Changes to a nanobody against a bacterial flavin reductase-like protein

The target was a bacterial flavin reductase-like domain-containing protein.

Target sequence: MKSFLPSMFYYGFPVVLLTTTDKDGNADVTPISCTFTLGTNAVIALVKLNKAYHNVMEVPEVVFNLPSAEMWEKVEAIAPYTAQNPVPPQKQGKYTYTDDKFAIAGFTKLPSDKVRAPRIAECPIQAEAKVKQVNDRDNFALIELEFVQVHAQDHLVIEENKINPLEWHPLIYNFKHYYSLGEHKGLNFTIK

Starting nanobody, numbered sequentially: QVQLQESGGGLVQPGGSLRLSCIASGRTSDIYSMGWFRQVPGKERTFVSGIMWGGGSTYYVNSVKGRFTISRDRAKNTVYLQMNSLKPEDTAVYYCAAGLDFQSALYWGQGTQVTVSS

This is the structural model for those sequences.
Amino acid sequence: MKSFLPSMFYYGFPVVLLTTTDKDGNADVTPISCTFTLGTNAVIALVKLNKAYHNVMEVPEVVFNLPSAEMWEKVEAIAPYTAQNPVPPQKQGKYTYTDDKFAIAGFTKLPSDKVRAPRIAECPIQAEAKVKQVNDRDNFALIELEFVQVHAQDHLVIEENKINPLEWHPLIYNFKHYYSLGEHKGLNFTIK
Amino acid sequence: QVQLQESGGGLVQPGGSLRLSCIASGRTSDIYSMGWFRQVPGKERTFVSGIMWGGGSTYYVNSVKGRFTISRDRAKNTVYLQMNSLKPEDTAVYYCAAGLDFQSALYWGQGTQVTVSS
């Protein structure tokens, strides 16, 4: 056993494609894994140099779009590490960068029911959320959210309001590596 | 690992102009954004302006909109802050910052002093 302090500690977190919008309706999509949930509440961390942070400060509404494991190449195409390509021929300036990310990944924007940020049709699970609180730090903010509407593909829903864990195959971010879930191990004691 | 080196700070009269520069070295291919923060003694560091490296979108704190302009030269791994119509309230240490991915804290320069004084 070795003791150390790592520079990064993403030990197997689901990927979230976070969609946000500015006041003018220019949408952004940003992959994040710095999230957790409890009940209908969530917390995310957004770096203040990130477009998503600035969008949230103008329009305090987001969508959590949950990609399936098979979508990892689309997610990597828009990650900051790989998003260095020249901008496609632009129409007016207000479409320059948000259309680029959605177009690069082949993502289809859908309107949301409760928030102004769009949903990503290709993501099997999409959760609309509103900001409850922003906790500022020097270079990032911790942002508390409440889910106000969840959408899921029909084949993923059981008992009208539950996600089928045998059919849901999330994309996992594990120390900069993309994984699917491994083999099923068993059930929580609360399931009979 | 990225190293950032600022330059261009100094003493200027109210209404004057300065241009700050920040050169990134090391693993610069991972940079997704760069920007500027400033700190007044006894206060926390605050955001001034940022620019997305790929798409070039720019962001400003309200107090500097219309006066400050951020720009980048990706070939030189350099971000600039053109500061016009400087006010005494702009006096601070200005820090360059770089974001390399969505999971890491920002990388920081050592800071450059800007003093606006009559």

All structures and effects on binding were predicted by computer, and none was measured.

1. S33Y+A98D changed the nanobody's Ser33 in CDR1, which rested against target Leu49, and Ala98 in CDR3, which grazed the same leucine. The variant ranked worse than the starting design. It had no reliable pose, but a bulky ring or a charge may have suited the space around that hydrophobic side chain poorly.

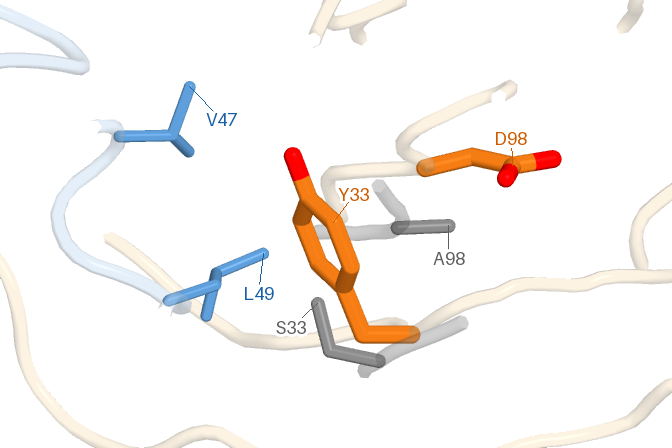
S33Y+A98D beside target Val47 and Leu49, with old side chains in gray, new ones in orange and target residues in blue. Only one of the repeated predictions is pictured each time, with dashes for its possible hydrogen bonds; some don't hold up in repeat predictions, and the text doesn't count them.

2. Y59P+L100K+L106I altered CDR2 Tyr59, which lay against target Lys51 and His54, and two CDR3 leucines. Leu100 had no steady partner, while Leu106 contacted target Val47, Leu49 and Asn139. Predicted binding was reduced. The complex was too uncertain to interpret, though proline could have strained the backbone and isoleucine could have fitted less well.

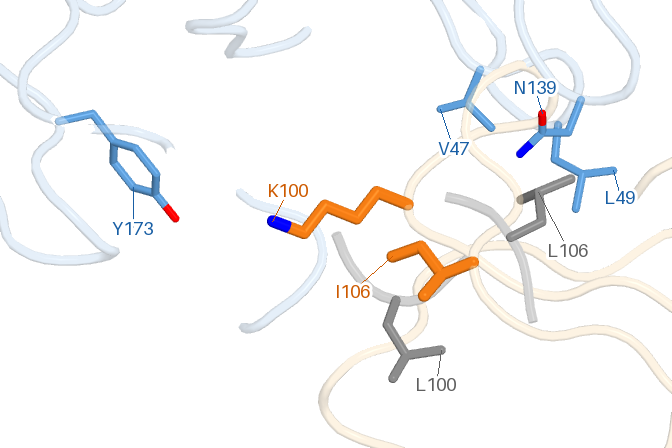
L106I and L100K, laid onto the earlier pose, with target Val47, Leu49, Asn139 and Tyr173.

3. Y32F+S33G+Y59L replaced CDR1 Tyr32, which made no lasting contact, Ser33 beside target Leu49, and Tyr59 beside target Lys51 and His54. The combination was predicted to be deleterious. No dependable pose emerged, so lost packing at positions 33 or 59 was only a possible cause.

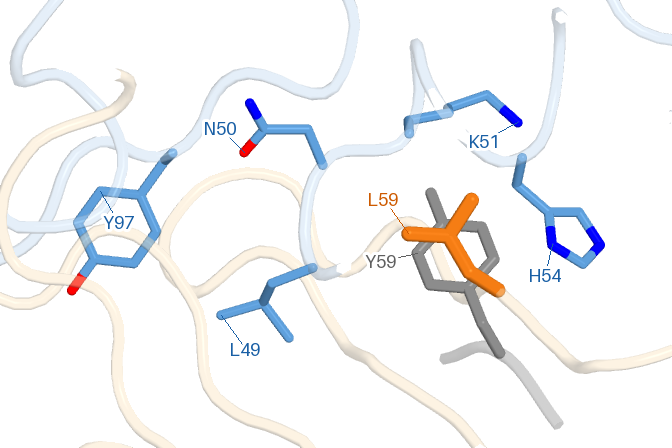
Y59L with target Leu49, Lys51, His54 and Tyr97.

4. D30F+A97W+Q103M changed CDR1 Asp30, which had no stable contact, CDR3 Ala97, which brushed target Leu49, and CDR3 Gln103, which leaned on target Tyr10 and Tyr173. The modelled interaction got weaker, leaving the starting design as the incumbent. Placement was uncertain, but tryptophan may have been too large for an alanine's site.

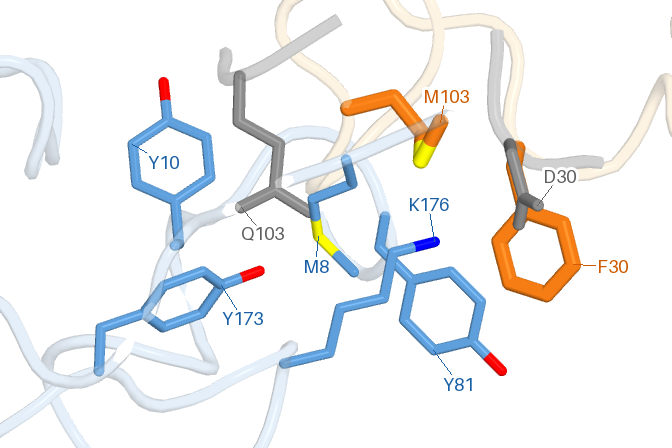
Q103M and D30F, superimposed on the earlier pose, with target Met8, Tyr10, Tyr81 and Tyr173.

5. A105L enlarged a CDR3 alanine that had no consistent contact with the target. It ranked far better and became the incumbent. Leu105 packed against target Phe140, the pose shifted, and the backbone of binder Ile31 gained a hydrogen bond to target Gln84. Binder Glu44 moved away from the like charge of target Asp138, while Met52 lost target Asn50 and Asp101 lost its salt bridge to target Lys176. Covering an aromatic ring with leucine probably helped, although the repositioning may have mattered too.

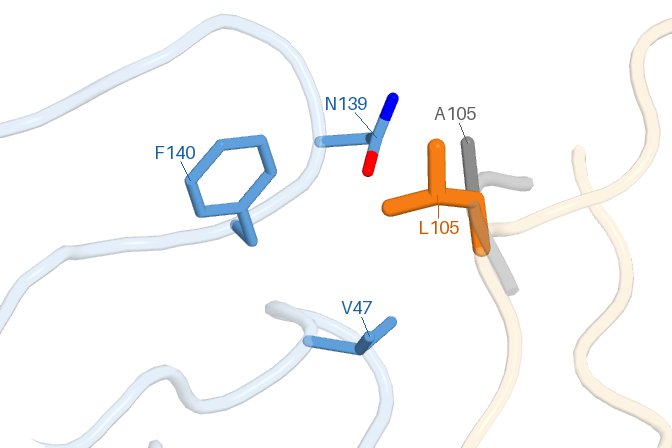
A105L with target Val47, Asn139 and Phe140.

6. G99W+D101S+F102W fell entirely within CDR3. Gly99 had skimmed target Leu49, Asp101 had lightly touched target Met8, Pro80, Tyr173 and Lys176, and Phe102 had sat against target Thr30, Pro31 and Pro80. Predicted binding was greatly reduced. There was no trustworthy pose, but two added tryptophans could have overcrowded the loop.

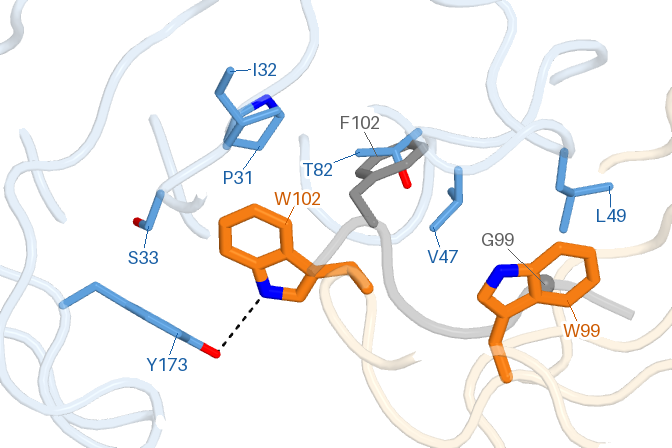
F102W and G99W with target Pro31, Ile32, Val47, Leu49 and Tyr173.

7. G99W+F102W again replaced the glycine near target Leu49 and the phenylalanine on target Thr30, Pro31 and Pro80, this time keeping binder Asp101. It ranked far worse than the incumbent and could not be placed reliably. The tryptophan pair was therefore enough to cause a large drop without D101S.

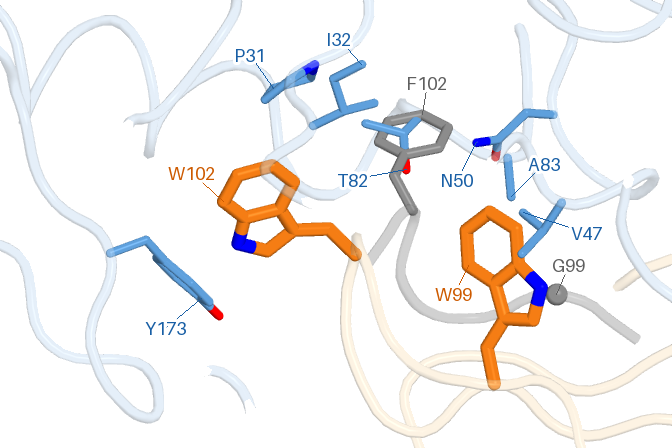
F102W and G99W with target Pro31, Val47, Asn50, Thr82 and Ala83.

8. G55E+G99W gave side chains to CDR2 Gly55, at the edge of target Tyr97 and Asp99, and CDR3 Gly99, at the edge of target Leu49. Predicted binding improved, and both changes were carried forward. Glu55 formed a salt bridge with target Lys51, despite lying against the negative target Asp99. Trp99 covered target Val47, Leu49 and Asn50, and Phe102 gained target Ile78 and Ala79. The binder lost its Ile31 hydrogen bond and some packing by Ser33 and Gln103. Either change could have supplied the gain, but the tolerance of Trp99 here suggested that F102W, alone or alongside it, had caused the earlier drops.

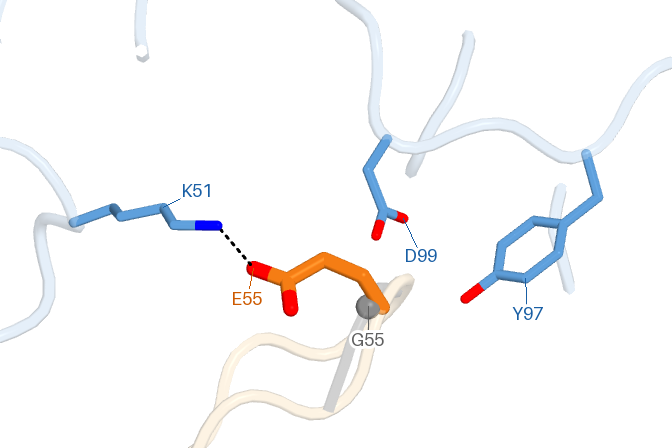
G55E with target Lys51, Tyr97 and Asp99.

9. S29G trimmed a CDR1 serine that only just reached target Ala83 and Gln84. It was predicted to be neutral and was not kept. Gly29 had no steady contact, consistent with a peripheral position. Elsewhere, Tyr32 met target Pro80, Asp101 paired with target Lys176 and Leu105 settled back onto target Phe140, without net benefit.

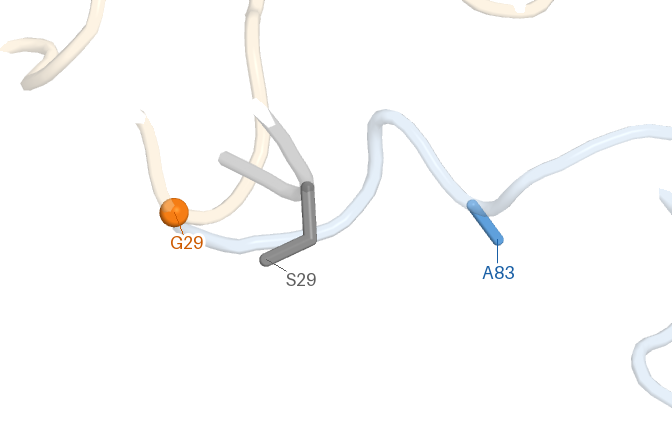
S29G with target Ala83.

10. G35P replaced a glycine at the end of CDR1 that had slight contact with target Leu49. The modelled interaction got much weaker, and no clear pose remained. Proline restricts the backbone and removes its amide hydrogen, so it may have disturbed the nanobody's own strand.

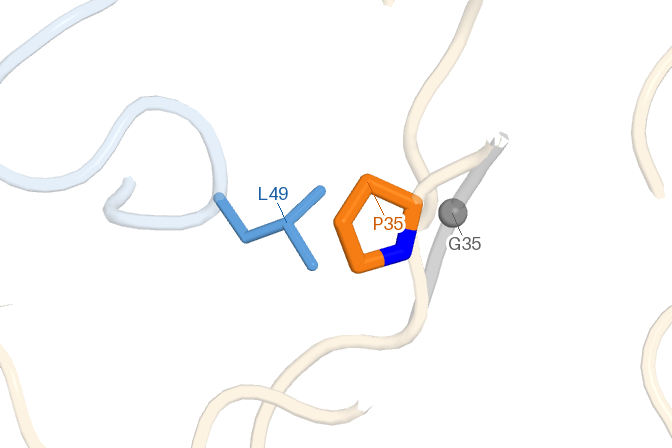
G35P, laid onto the earlier pose, with target Leu49.

11. M52W+G54L+E55H reworked CDR2, where Met52 packed against target Lys51, Gly54 had no regular partner and Glu55 was salt-bridged to that lysine. The variant was predicted to be strongly deleterious. Its binding geometry was unresolved, but added bulk and the lost negative charge were both plausible causes.

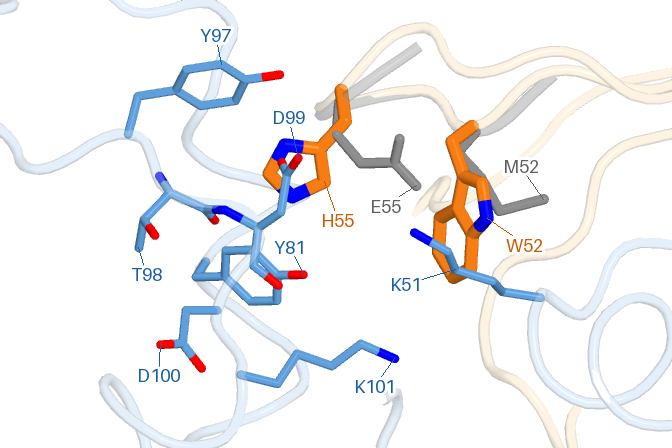
M52W and E55H, overlaid on the earlier pose, with target Lys51, Tyr81, Tyr97 and Asp99.

12. G54P+Y59H changed CDR2 Gly54, which lacked a steady contact, and Tyr59, which now rested on target His54. This ranked far worse. Pro54 touched target Thr82 and Tyr97, His59 kept target His54, and Asp101 regained target Lys176, but Glu55 lost its bridge to target Lys51. Proline may have distorted the loop at a cost greater than its new packing, although His59 could also have contributed.

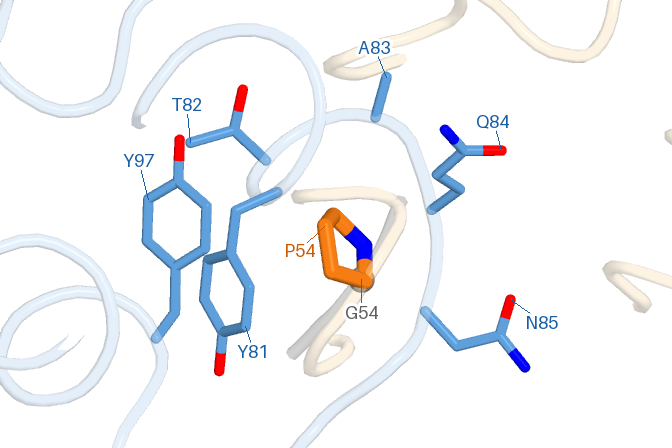
G54P with target Tyr81, Thr82, Ala83 and Tyr97.

13. L106G removed the CDR3 side chain lying across target Val47, Leu49 and Asn139. Predicted binding was reduced. Gly106 held none of those contacts, Phe102 lost target Ile78, and Gln103 lost target Ile32 and a hydrogen bond to the backbone of target Ser33. Leu105 regained target Phe140, but that did not compensate. Leu106 probably both covered a hydrophobic patch and braced the loop.

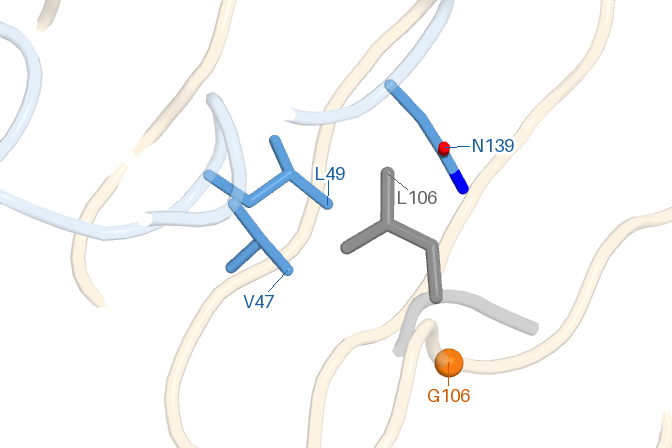
L106G with target Val47, Leu49 and Asn139.

14. S33A removed the CDR1 hydroxyl that, in the incumbent, hydrogen-bonded to the backbone of target Leu49. The variant ranked far worse and gave no reliable pose. Alanine is close to serine in size, so the missing hydrogen bond was the likeliest reason.

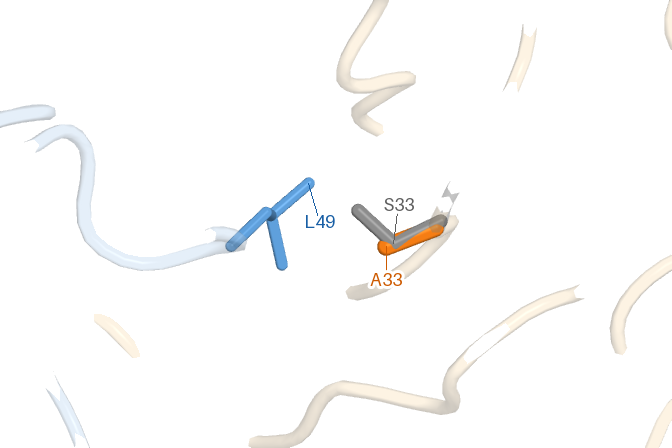
S33A, superimposed on the earlier pose, with target Leu49.

15. Y59R exchanged the CDR2 ring on target His54 for a long, positive side chain. The modelled interaction became much weaker. With the pose uncertain, no contacts explained this, though repulsion from nearby target Lys51 was one possibility.

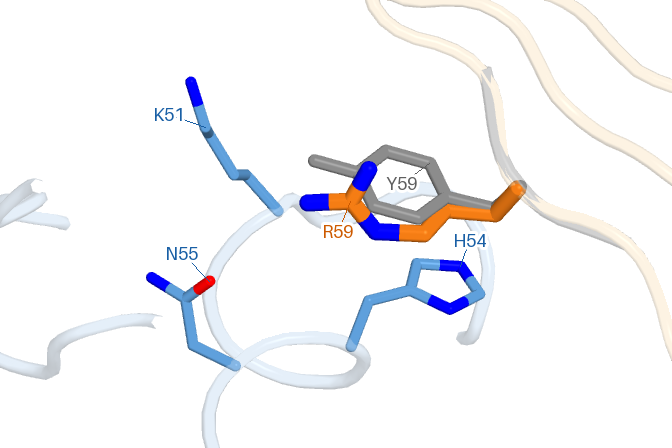
Y59R, laid onto the earlier pose, with target Lys51, His54 and Asn55.

16. Y32L+Y59T+Q103R spanned all three CDRs. Tyr32 had contacted target Ala79 and Thr82, and Tyr59 target His54. Gln103 had packed against target Tyr10, Ile32 and Tyr173, with hydrogen bonds to target Tyr10 and Ser33. The set was predicted to be beneficial and became the incumbent. Leu32 reached target Ala83 as well, and Thr59 kept target His54. Arg103 retained both tyrosines and the bond to the side chain of target Ser33, but lost that serine's backbone and target Ile32. Gly54 gained a backbone-to-backbone hydrogen bond with target Thr82, and Leu105 again met target Phe140. A closer fit around target Thr82 may have helped, but no single change could be credited.

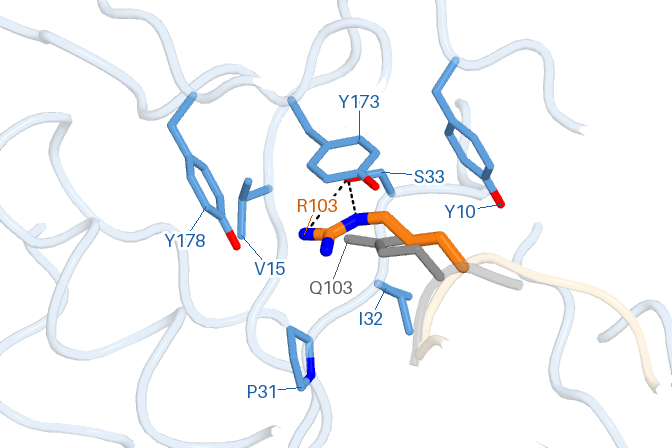
Q103R with target Tyr10, Ile32, Ser33, Tyr173 and Tyr178.

17. T59V+A97E changed CDR2 Thr59, on target His54, and CDR3 Ala97, marginally in contact with target Leu49. Predicted binding was sharply reduced. Val59 kept its contact, Glu97 packed against target Leu49 and hydrogen-bonded to target Asn139, and Arg103 gained a hydrogen bond to target Tyr178. However, Leu32 lost target Thr82 and Ala83, and Phe102 lost that threonine too. Burying a charge beside leucine may have outweighed the new bonds, although the valine's effect was not isolated.

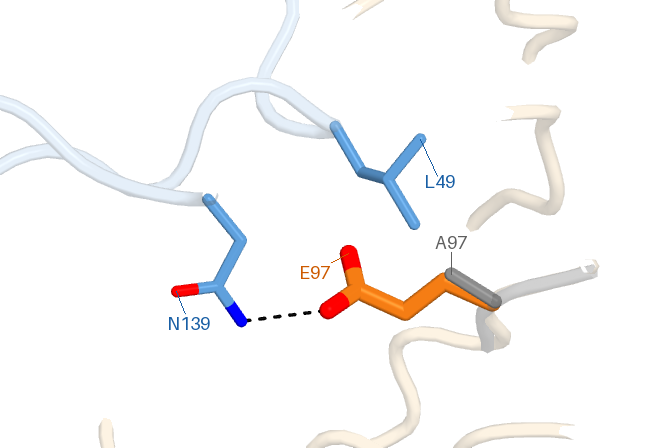
A97E with target Leu49 and Asn139.

The best design was variant 16, which carried Y32L+G55E+Y59T+G99W+Q103R+A105L and ranked far better than the start.

Final sequence: QVQLQESGGGLVQPGGSLRLSCIASGRTSDILSMGWFRQVPGKERTFVSGIMWGEGSTTYVNSVKGRFTISRDRAKNTVYLQMNSLKPEDTAVYYCAAWLDFRSLLYWGQGTQVTVSS

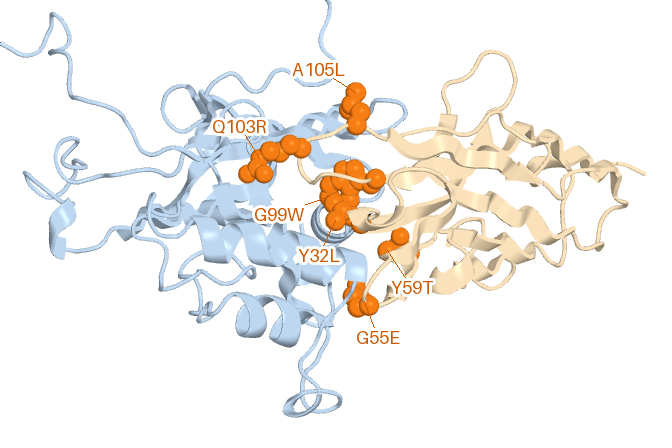
The whole final complex, with the target in pale blue, the nanobody in pale orange and side chains that differ from the start as orange spheres.

The predictions favored a hydrophobic cover over target Val47, Lys48, Leu49 and Asn139, shared between CDR3 Trp99 and Leu106 and framework Phe37, Phe47 and Trp108. Beside it, they favored a small hydroxyl at binder position 33 for the backbone of target Leu49, and leucine at 105 for target Phe140, the only gain traced to a single change. Phe102 spanned target Thr30, Pro31 and the helix around Ala79, which Leu32 also contacted, while a long polar side chain at 103 reached target Tyr10, Ser33 and Tyr173.

Around that core, the preferred design kept Gly54 for backbone bonding to target Thr82, an uncharged residue at 59 against target His54, and Arg45 paired with target Asp138. Glu55 ended against target Tyr97, so its earlier salt bridge did not appear essential. The predictions disfavored proline at binder position 35, arginine at 59, and trimming Ser33 or Leu106. On the weaker evidence of combined changes, they also argued against tryptophan at 102, prolines in CDR2, bulk at 97, and negative charge at 97 or 98 beside target Leu49.